Client: My target is a bacterial HTH merR-type domain-containing protein.

Target sequence: MPFTIQDAARRSGLSEPTLRYYEQVGLIGPIDRDPSSGHRRYHEEDLDNLQILSCLRAVGLGIAEMRVYQANRARGRAAAGEQRDLLLRHAERVEAEIVALRVHLEYLNAKAALWDARAQDDDVAEAAANERVQAMYPRLEAMVLK

Starting minibinder sequence: GKSENELLLEDIDELFDFVDEVRANPWAFERELDDLSERFKFYFAYIFKYKERTGDVEAYEEFRAKIEEAYREFLDVLANRKEERRAFRYN

Structure prediction before any mutation:
Amino acid sequence: MPFTIQDAARRSGLSEPTLRYYEQVGLIGPIDRDPSSGHRRYHEEDLDNLQILSCLRAVGLGIAEMRVYQANRARGRAAAGEQRDLLLRHAERVEAEIVALRVHLEYLNAKAALWDARAQDDDVAEAAANERVQAMYPRLEAMVLK
Amino acid sequence: GKSENELLLEDIDELFDFVDEVRANPWAFERELDDLSERFKFYFAYIFKYKERTGDVEAYEEFRAKIEEAYREFLDVLANRKEERRAFRYN
């Protein structure tokens, strides 16, 4: 049963403009057109592809990487190693982001401890918390530069 | 349905939504920023081709003005994002 662009948007979580953009840059499609109205007609296969692309986008793959993914997917099992390697390379980037976010979280907790010490007028705790915050700056600077 | 002009305006208007999304998420992936930059380039090129094909200079000027406005906001977000990440470190 063919679907309209409104249906495809609802099911994929992607906007109609994004669906048009993805087709225009060759990430999906070409999408079939109704010969009488000219309206786009998405098939189940198209919706399956869009769900995959929506997930890949959500985890931070760019359009160039998504395009490679779809080309490999079209080759099936013959490209399985390439698909694995593409995903593992991105997983390494996501791991680096997790490490960076953990440093940010550690900094937030250190700053909160500093302000808690201030709220309680505890000079010893304040000095210790401030030292902890100062020790974080080199780690934070290293992440900002890259 | 909708004309090409109307669909294009919808597509261009969504650029503002993406800029707002990036503004609201200071930890957006760099690839998301790169993709949005490429999307701006695509629509700048698209409206040139649209003008050449249709001769509709008035529509072209309207499209261009909207894209330029959204792009200025995007550049502001990029500049503020760098500053917000640094300020986070020190306060």
């Amino acid at each position: 049963m063919p679907f309209t662009i409104q249906d495809a948007a609802r099911r994929s979580g992607l906007s109609e403009p994004t669906l048009r953009y993805y087709e225009q840059v060759g990430l999906i499609g070409p999408i079939d057109r109704d010969p009488s109205s000219g309206h786009r007609r998405y098939h189940e296969e198209d919706l399956d592809n869009l769900q995959i692309l929506s997930c890949l986008r959500a985890v931070g793959l760019g359009i160039a990487e998504m395009r490679v993914y779809q080309a490999n997917r079209a080759r099936g099992r013959a490209a399985a190693g390439e698909q694995r390697d593409l995903l593992l390379r991105h997983a390494e980037r996501v791991e680096a982001e997790i490490v960076a976010l953990r440093v940010h979280l550690e900094y937030l907790n250190a700053k909160a401890a500093l302000w808690d010490a201030r709220a309680q007028d505890d000079d010893v705790a304040e000095a210790a918390a401030n030292e902890r915050v100062q020790a974080m700056y080199p780690r934070l600077e290293a992440m900002v530069l890259k | 349905g909708k004309s090409e002009n109307e669909l294009l305006l919808e597509d261009i208007d969504e650029l503002f939504d993406f800029v707002d999304e990036v503004r609201a998420n200071p930890w957006a992936f760099e690839r998301e920023l790169d993709d949005l930059s490429e999307r701006f380039k695509f629509y700048f090129a698209y409206i040139f081709k649209y003008k050449e094909r249709t001769g509709d200079v008035e529509a072209y000027e309207e499209f261009r003005a909207k894209i330029e406005e959204a792009y200025r906001e995007f550049l502001d977000v990029l500049a503020n994002r760098k500053e917000e990440r640094r300020a986070f470190r020190y306060n």

Consultant: Every structure and binding outcome here is a computed prediction, not a measurement.

Client: My colleague thinks the binder edit Arg86Val weakens predicted binding. Is that true?

Consultant: No, predicted binding is comparable. Arg86, in the binder's third helix, only grazes target Val144. Valine packs against that residue but brings no clear benefit. The starting design remains our template, meaning the best design so far, on which each edit is made.

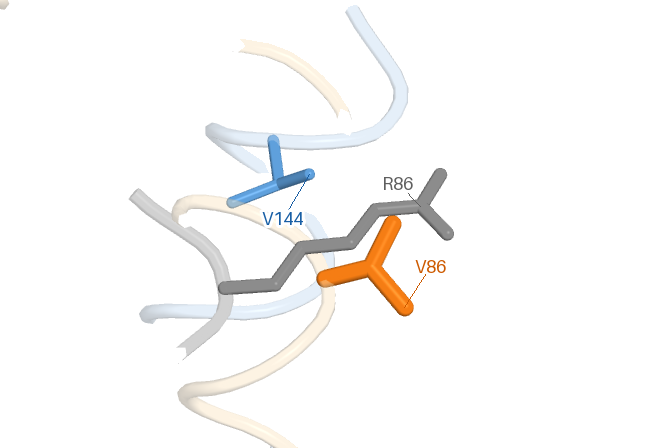
Binder edit Arg86Val beside target Val144, with the old side chain gray, the new one orange and the target residue blue. Dashes in these pictures mark polar contacts in a single prediction; the text counts only contacts that most of the models share.

Client: Is modelled binding worse or better with Glu38Ile?

Consultant: Far worse. Glu38, in the binder's second helix, only brushes target Tyr21, yet with isoleucine the binder cannot be placed reliably. So faint a contact does not explain the loss. Isoleucine branches close to the backbone and may fit this helical site poorly.

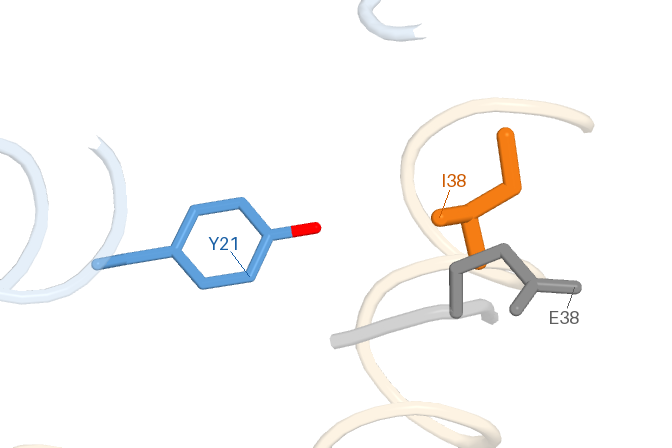
Binder edit Glu38Ile, shown with target Tyr21.

Client: If I drop Arg89Glu from the panel, would I miss a better binder?

Consultant: No, it is predicted to bind about the same. Arg89, in the binder's third helix, rests against target Glu141. Glutamate keeps that contact and adds target Leu140. Since reversing the charge changes little, attraction to Glu141 probably contributes little here.

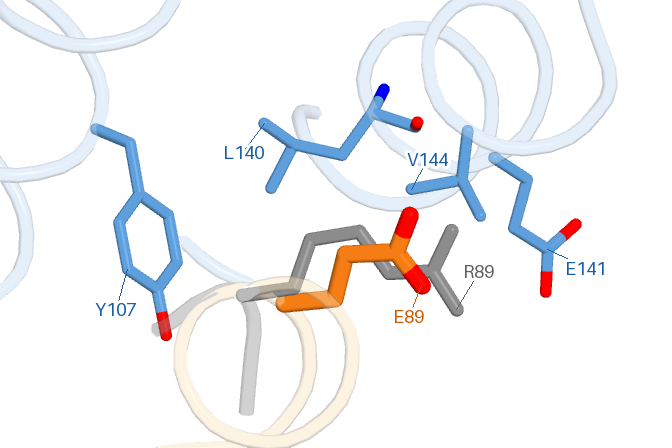
Binder edit Arg89Glu among target Tyr107, Leu140, Glu141 and Val144.

Client: Does Leu7Glu leave the predicted affinity as it is?

Consultant: No, predicted affinity increases. Leu7, in the binder's first helix, hardly reaches target Arg20. Glutamate lies against it and forms salt bridges with both Arg20 and target Arg40, so matching this positive patch likely explains the gain.

Nearby, binder Gly1 gains a backbone hydrogen bond to target His39. Binder Lys2 gains a salt bridge to target Glu16, though it also approaches the like charge of Arg20. Leu7Glu is carried forward in the template.

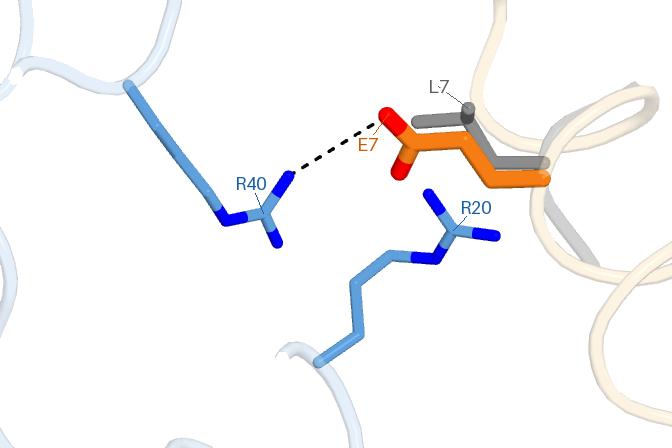
Binder edit Leu7Glu with target Arg20 and Arg40.

Client: Is Arg86Phe predicted to be a gain-of-affinity edit?

Consultant: No, computed affinity is essentially unchanged. In this template, binder Arg86 has no stable partner. Phenylalanine reaches target Glu141 and Val144, while binder Arg31 loses contact with target Leu61. The template keeps Arg86.

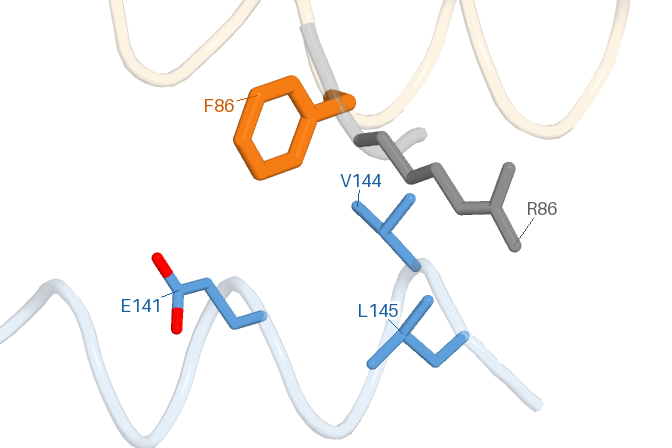
Binder edit Arg86Phe with target Glu141, Val144 and Leu145.

Client: My colleague expects Arg89Lys to bind more poorly than the template. What is your opinion?

Consultant: Predicted binding is comparable. Lysine preserves both the positive charge and the packing against target Glu141, so the interface sees much the same chemistry.

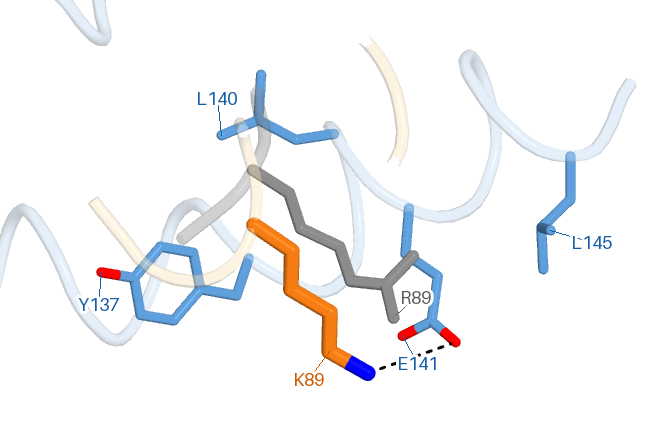
Binder edit Arg89Lys with target Tyr137, Leu140, Glu141 and Leu145.

Client: Does Phe88Leu make predicted binding worse or better?

Consultant: Neither. Phe88, in the binder's third helix, sits against target His104, Tyr107 and Leu140. The smaller leucine shows only a backbone hydrogen bond to Tyr107. Binder Arg31 also loses target Leu61 and Gly62, and binder Arg89 loses target Glu141. The contacts do not explain why these losses cost so little.

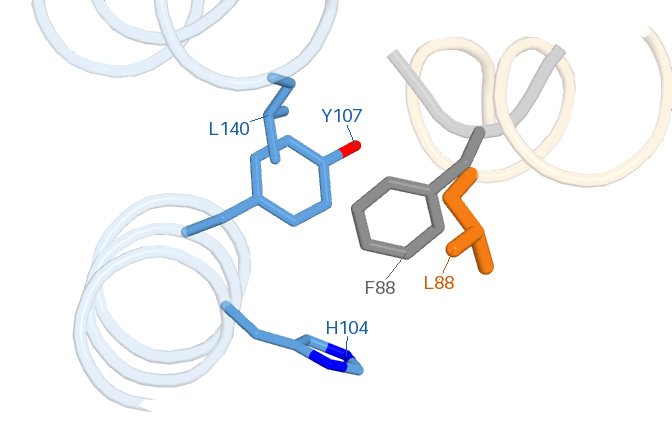
Binder edit Phe88Leu with target His104, Tyr107 and Leu140.

Client: Would leaving out Arg31Met mean missing a better binder?

Consultant: No, expected binding is about the same. Arg31, in the binder's second helix, lies along target Gly60, Leu61 and Gly62 and hydrogen-bonds to the Gly60 backbone. Methionine's side chain cannot donate that bond and settles against target Glu65 and Arg93 instead. One set of contacts may compensate for the other.

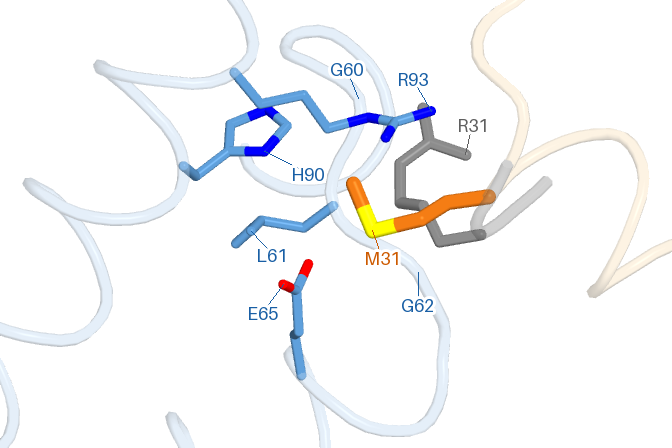
Binder edit Arg31Met with target Gly60, Leu61, Gly62, Glu65 and Arg93.

Client: Does Arg86Tyr leave affinity intact?

Consultant: Yes, predicted affinity is intact. Neither arginine nor tyrosine holds a lasting target contact in this round. Binder Arg31 loses target Leu61 and binder Phe88 loses target Leu140, without evident cost.

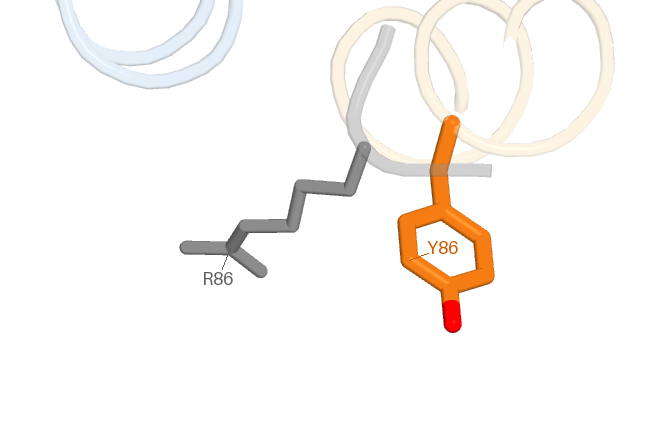
Binder edit Arg86Tyr, with the old binder overlaid on the new pose and no target residue close enough to draw.

Client: Does Glu7Tyr bring a gain in affinity?

Consultant: No, it reduces predicted affinity. Tyrosine still leans on target Arg20, but the salt bridges to Arg20 and target Arg40 disappear. Binder Lys2 also loses its bridge to target Glu16, along with its proximity to Arg20. Both leucine and tyrosine trail glutamate, which suggests that negative charge matters more here than packing. The template keeps Glu7.

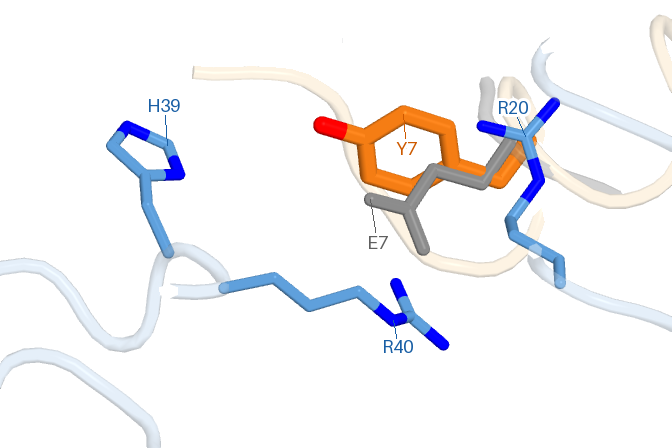
Binder edit Glu7Tyr with target Arg20, His39 and Arg40.

Client: Is it true, as my colleague suspects, that Phe88Met binds more poorly than the template?

Consultant: No, modelled binding is comparable. Methionine gives up the ring's packing against target His104, Tyr107 and Leu140 and shows a backbone hydrogen bond to Tyr107, while binder Arg31 loses target Gly62. Together with the leucine result, this suggests that binder position 88 does not need an aromatic ring.

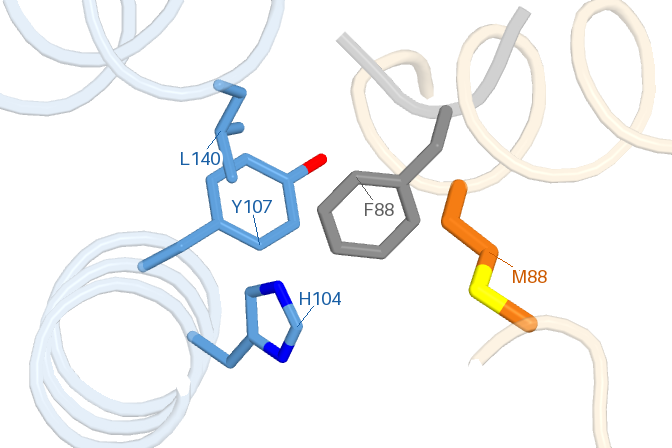
Binder edit Phe88Met with target His104, Tyr107 and Leu140.

Client: Is computed binding worse or better with Phe42Arg?

Consultant: Much worse. Phe42, in the binder's second helix, nestles against target Tyr21, Gln24 and Val25. Arginine finds no stable contact, and the binder adopts a different pose. A charged group is probably a poor replacement for a nonpolar ring on this largely hydrophobic patch.

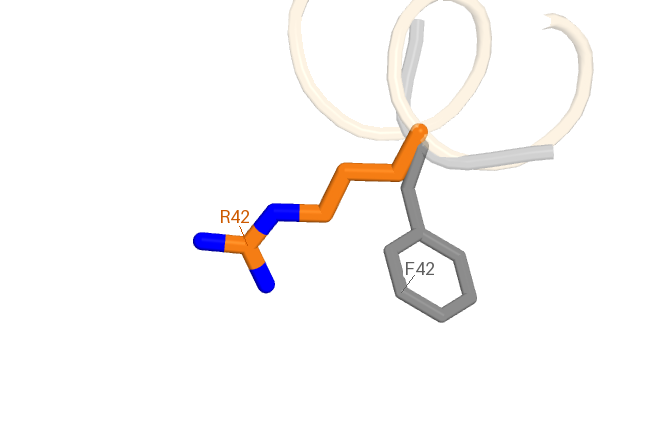
Binder edit Phe42Arg, with the old binder overlaid on the new pose and no target residue close enough to draw.

Client: I'm tempted to drop Glu38Met. Would I be passing over a better binder?

Consultant: No, it is predicted to bind about as well as the template. Like glutamate, methionine just skims target Tyr21, while binder Tyr90 gains a contact with target Tyr137. Binder position 38 apparently needs no charge, so isoleucine's earlier loss more likely reflects its shape.

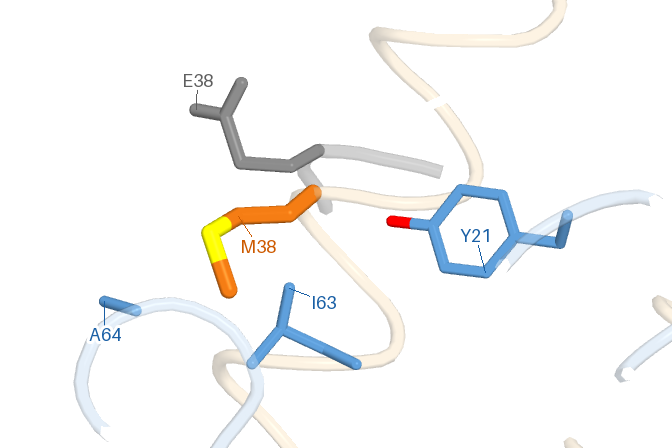
Binder edit Glu38Met with target Tyr21, Ile63 and Ala64.

Client: Is affinity preserved with Arg39Met?

Consultant: No, predicted affinity drops sharply. Arg39, in the binder's second helix, lies against target Tyr21, and in the starting design it also hydrogen-bonds to target Thr18. With methionine, no reliable bound arrangement emerges. Arginine's flat, charged tip can both engage an aromatic ring and donate hydrogen bonds, which may be what this site requires.

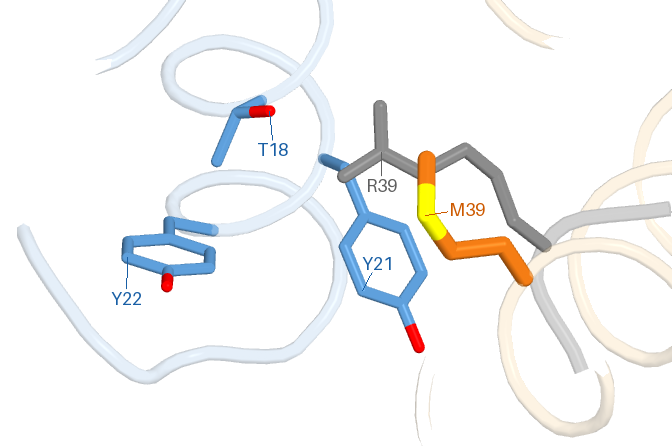
Binder edit Arg39Met with target Thr18, Tyr21 and Tyr22.

Client: Is Arg89Ile a gain-of-affinity edit?

Consultant: Yes, predicted affinity improves. Where arginine rests on target Glu141, isoleucine packs against target Tyr137 and Leu140 and makes a backbone hydrogen bond to target Tyr107. Since neither glutamate nor lysine helps, a nonpolar side chain seems better suited to these hydrophobic neighbours.

Shifts elsewhere may contribute. Binder Trp27 gains target Met143 and Val144, and binder Phe29 gains target Leu101, although binder Arg31 loses target Leu61 and Gly62 and binder Phe88 loses target Leu140. Arg89Ile joins Leu7Glu in the template.

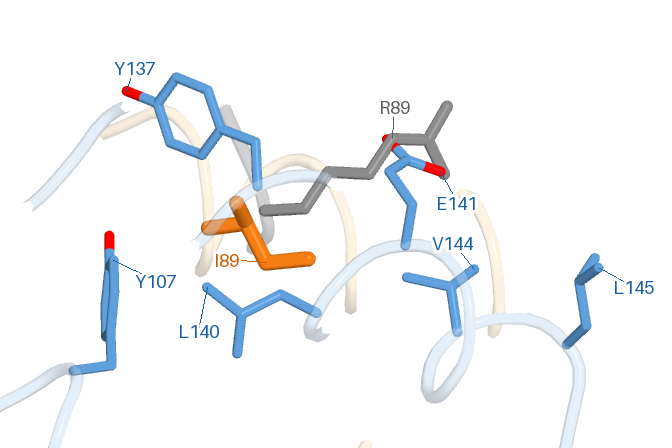
Binder edit Arg89Ile with target Tyr107, Tyr137, Leu140 and Glu141.

Client: My colleague thinks Tyr43Ile binds more poorly than this template. Do the predictions agree?

Consultant: No, they show comparable binding. Tyr43, in the binder's second helix, touches target Tyr21, whereas isoleucine has no consistent partner. Binder Arg31 also loses its hydrogen bond to the backbone of target Gly60. Tyr43 appears less important than binder Arg39 and Phe42, although all three meet the same target residue.

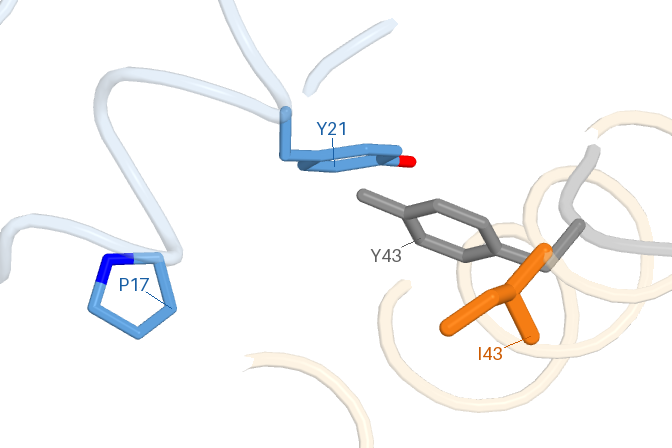
Binder edit Tyr43Ile with target Pro17 and Tyr21.

Client: With Trp27Phe, is predicted binding worse or better?

Consultant: Neither; it is about the same. Trp27, in a binder loop, contacts target His104, Met143 and Val144, and phenylalanine retains His104 and Val144. Binder Lys82 and Arg86 lose their contacts with Val144, and binder Arg85 loses its hydrogen bond to the Met143 backbone. The smaller ring seems sufficient, but the template keeps tryptophan.

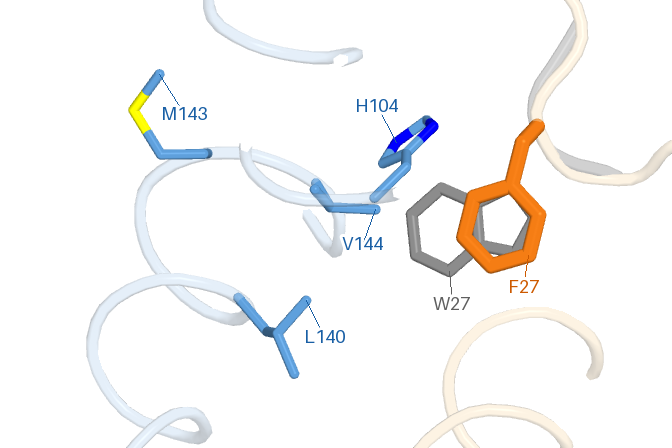
Binder edit Trp27Phe with target His104, Leu140, Met143 and Val144.

Client: Would dropping Phe29Ala cost me a better binder?

Consultant: No, its computed binding is about the same. Phe29, in the same binder loop, rests on target Glu97 and Leu101, and alanine holds neither. Contacts also lapse between binder Trp27 and target Met143 and between binder Lys82 and target Val144, as does binder Arg31's salt bridge to Glu97.

Gains elsewhere may offset this: binder Asp35 packs against target Ile63 and hydrogen-bonds to its backbone, and binder Arg86 reaches target Leu145. The template is unchanged.

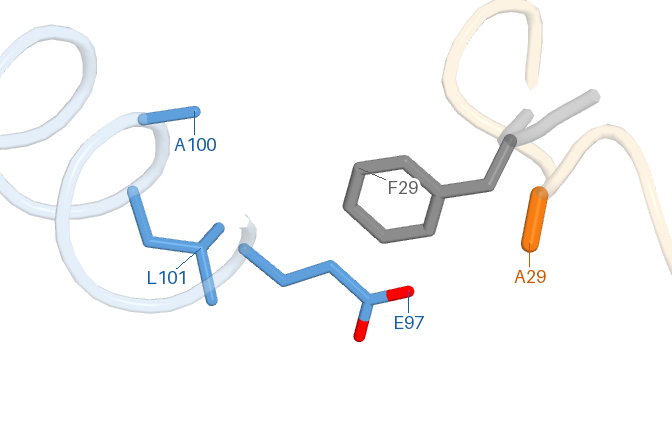
Binder edit Phe29Ala with target Glu97, Ala100 and Leu101.

Client: Which design ranks best overall?

Consultant: The one carrying Leu7Glu and Arg89Ile. Its predicted binding is far better than the starting design's, and its interface is modelled with confidence.

Final sequence: GKSENEELLEDIDELFDFVDEVRANPWAFERELDDLSERFKFYFAYIFKYKERTGDVEAYEEFRAKIEEAYREFLDVLANRKEERRAFIYN

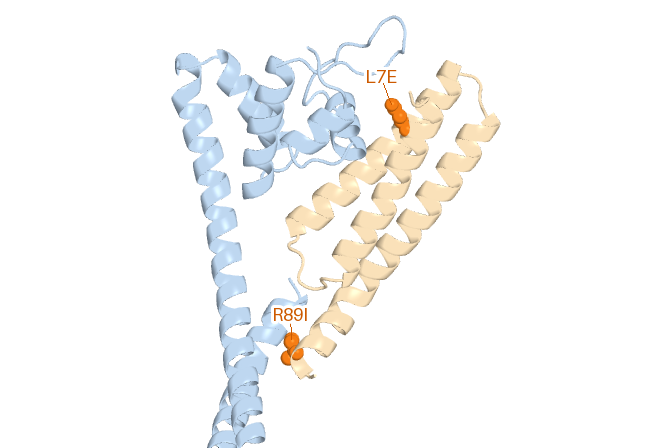
The whole final complex, with the target pale blue, the binder pale orange and the side chains that differ from the start as orange spheres.

Client: What does this target want from a binder?

Consultant: The predictions favor an acidic face on the binder's first helix. Glutamate at position 7, beside target Arg20 and Arg40, outranks leucine and tyrosine. Binder Glu10 and Asp11 also form salt bridges with Arg20, and binder Glu14 hydrogen-bonds to target Ser15 and Thr18, though no round tests those three.

On the second helix, they favor arginine at binder position 39, against target Thr18 and Tyr21, and a nonpolar ring at 42, against target Tyr21, Gln24 and Val25. These look like anchors, although each is tested with only one replacement. On the third helix, they favor hydrophobic isoleucine at binder position 89, against target Tyr137 and Leu140, over the charged alternatives.

Binder positions 27, 29, 31, 43, 86 and 88 tolerate the single edits tried, so adding or losing a contact need not change predicted affinity. The predictions argue against removing the negative charge at binder position 7, and strongly against isoleucine at 38, methionine at 39 and arginine at 42.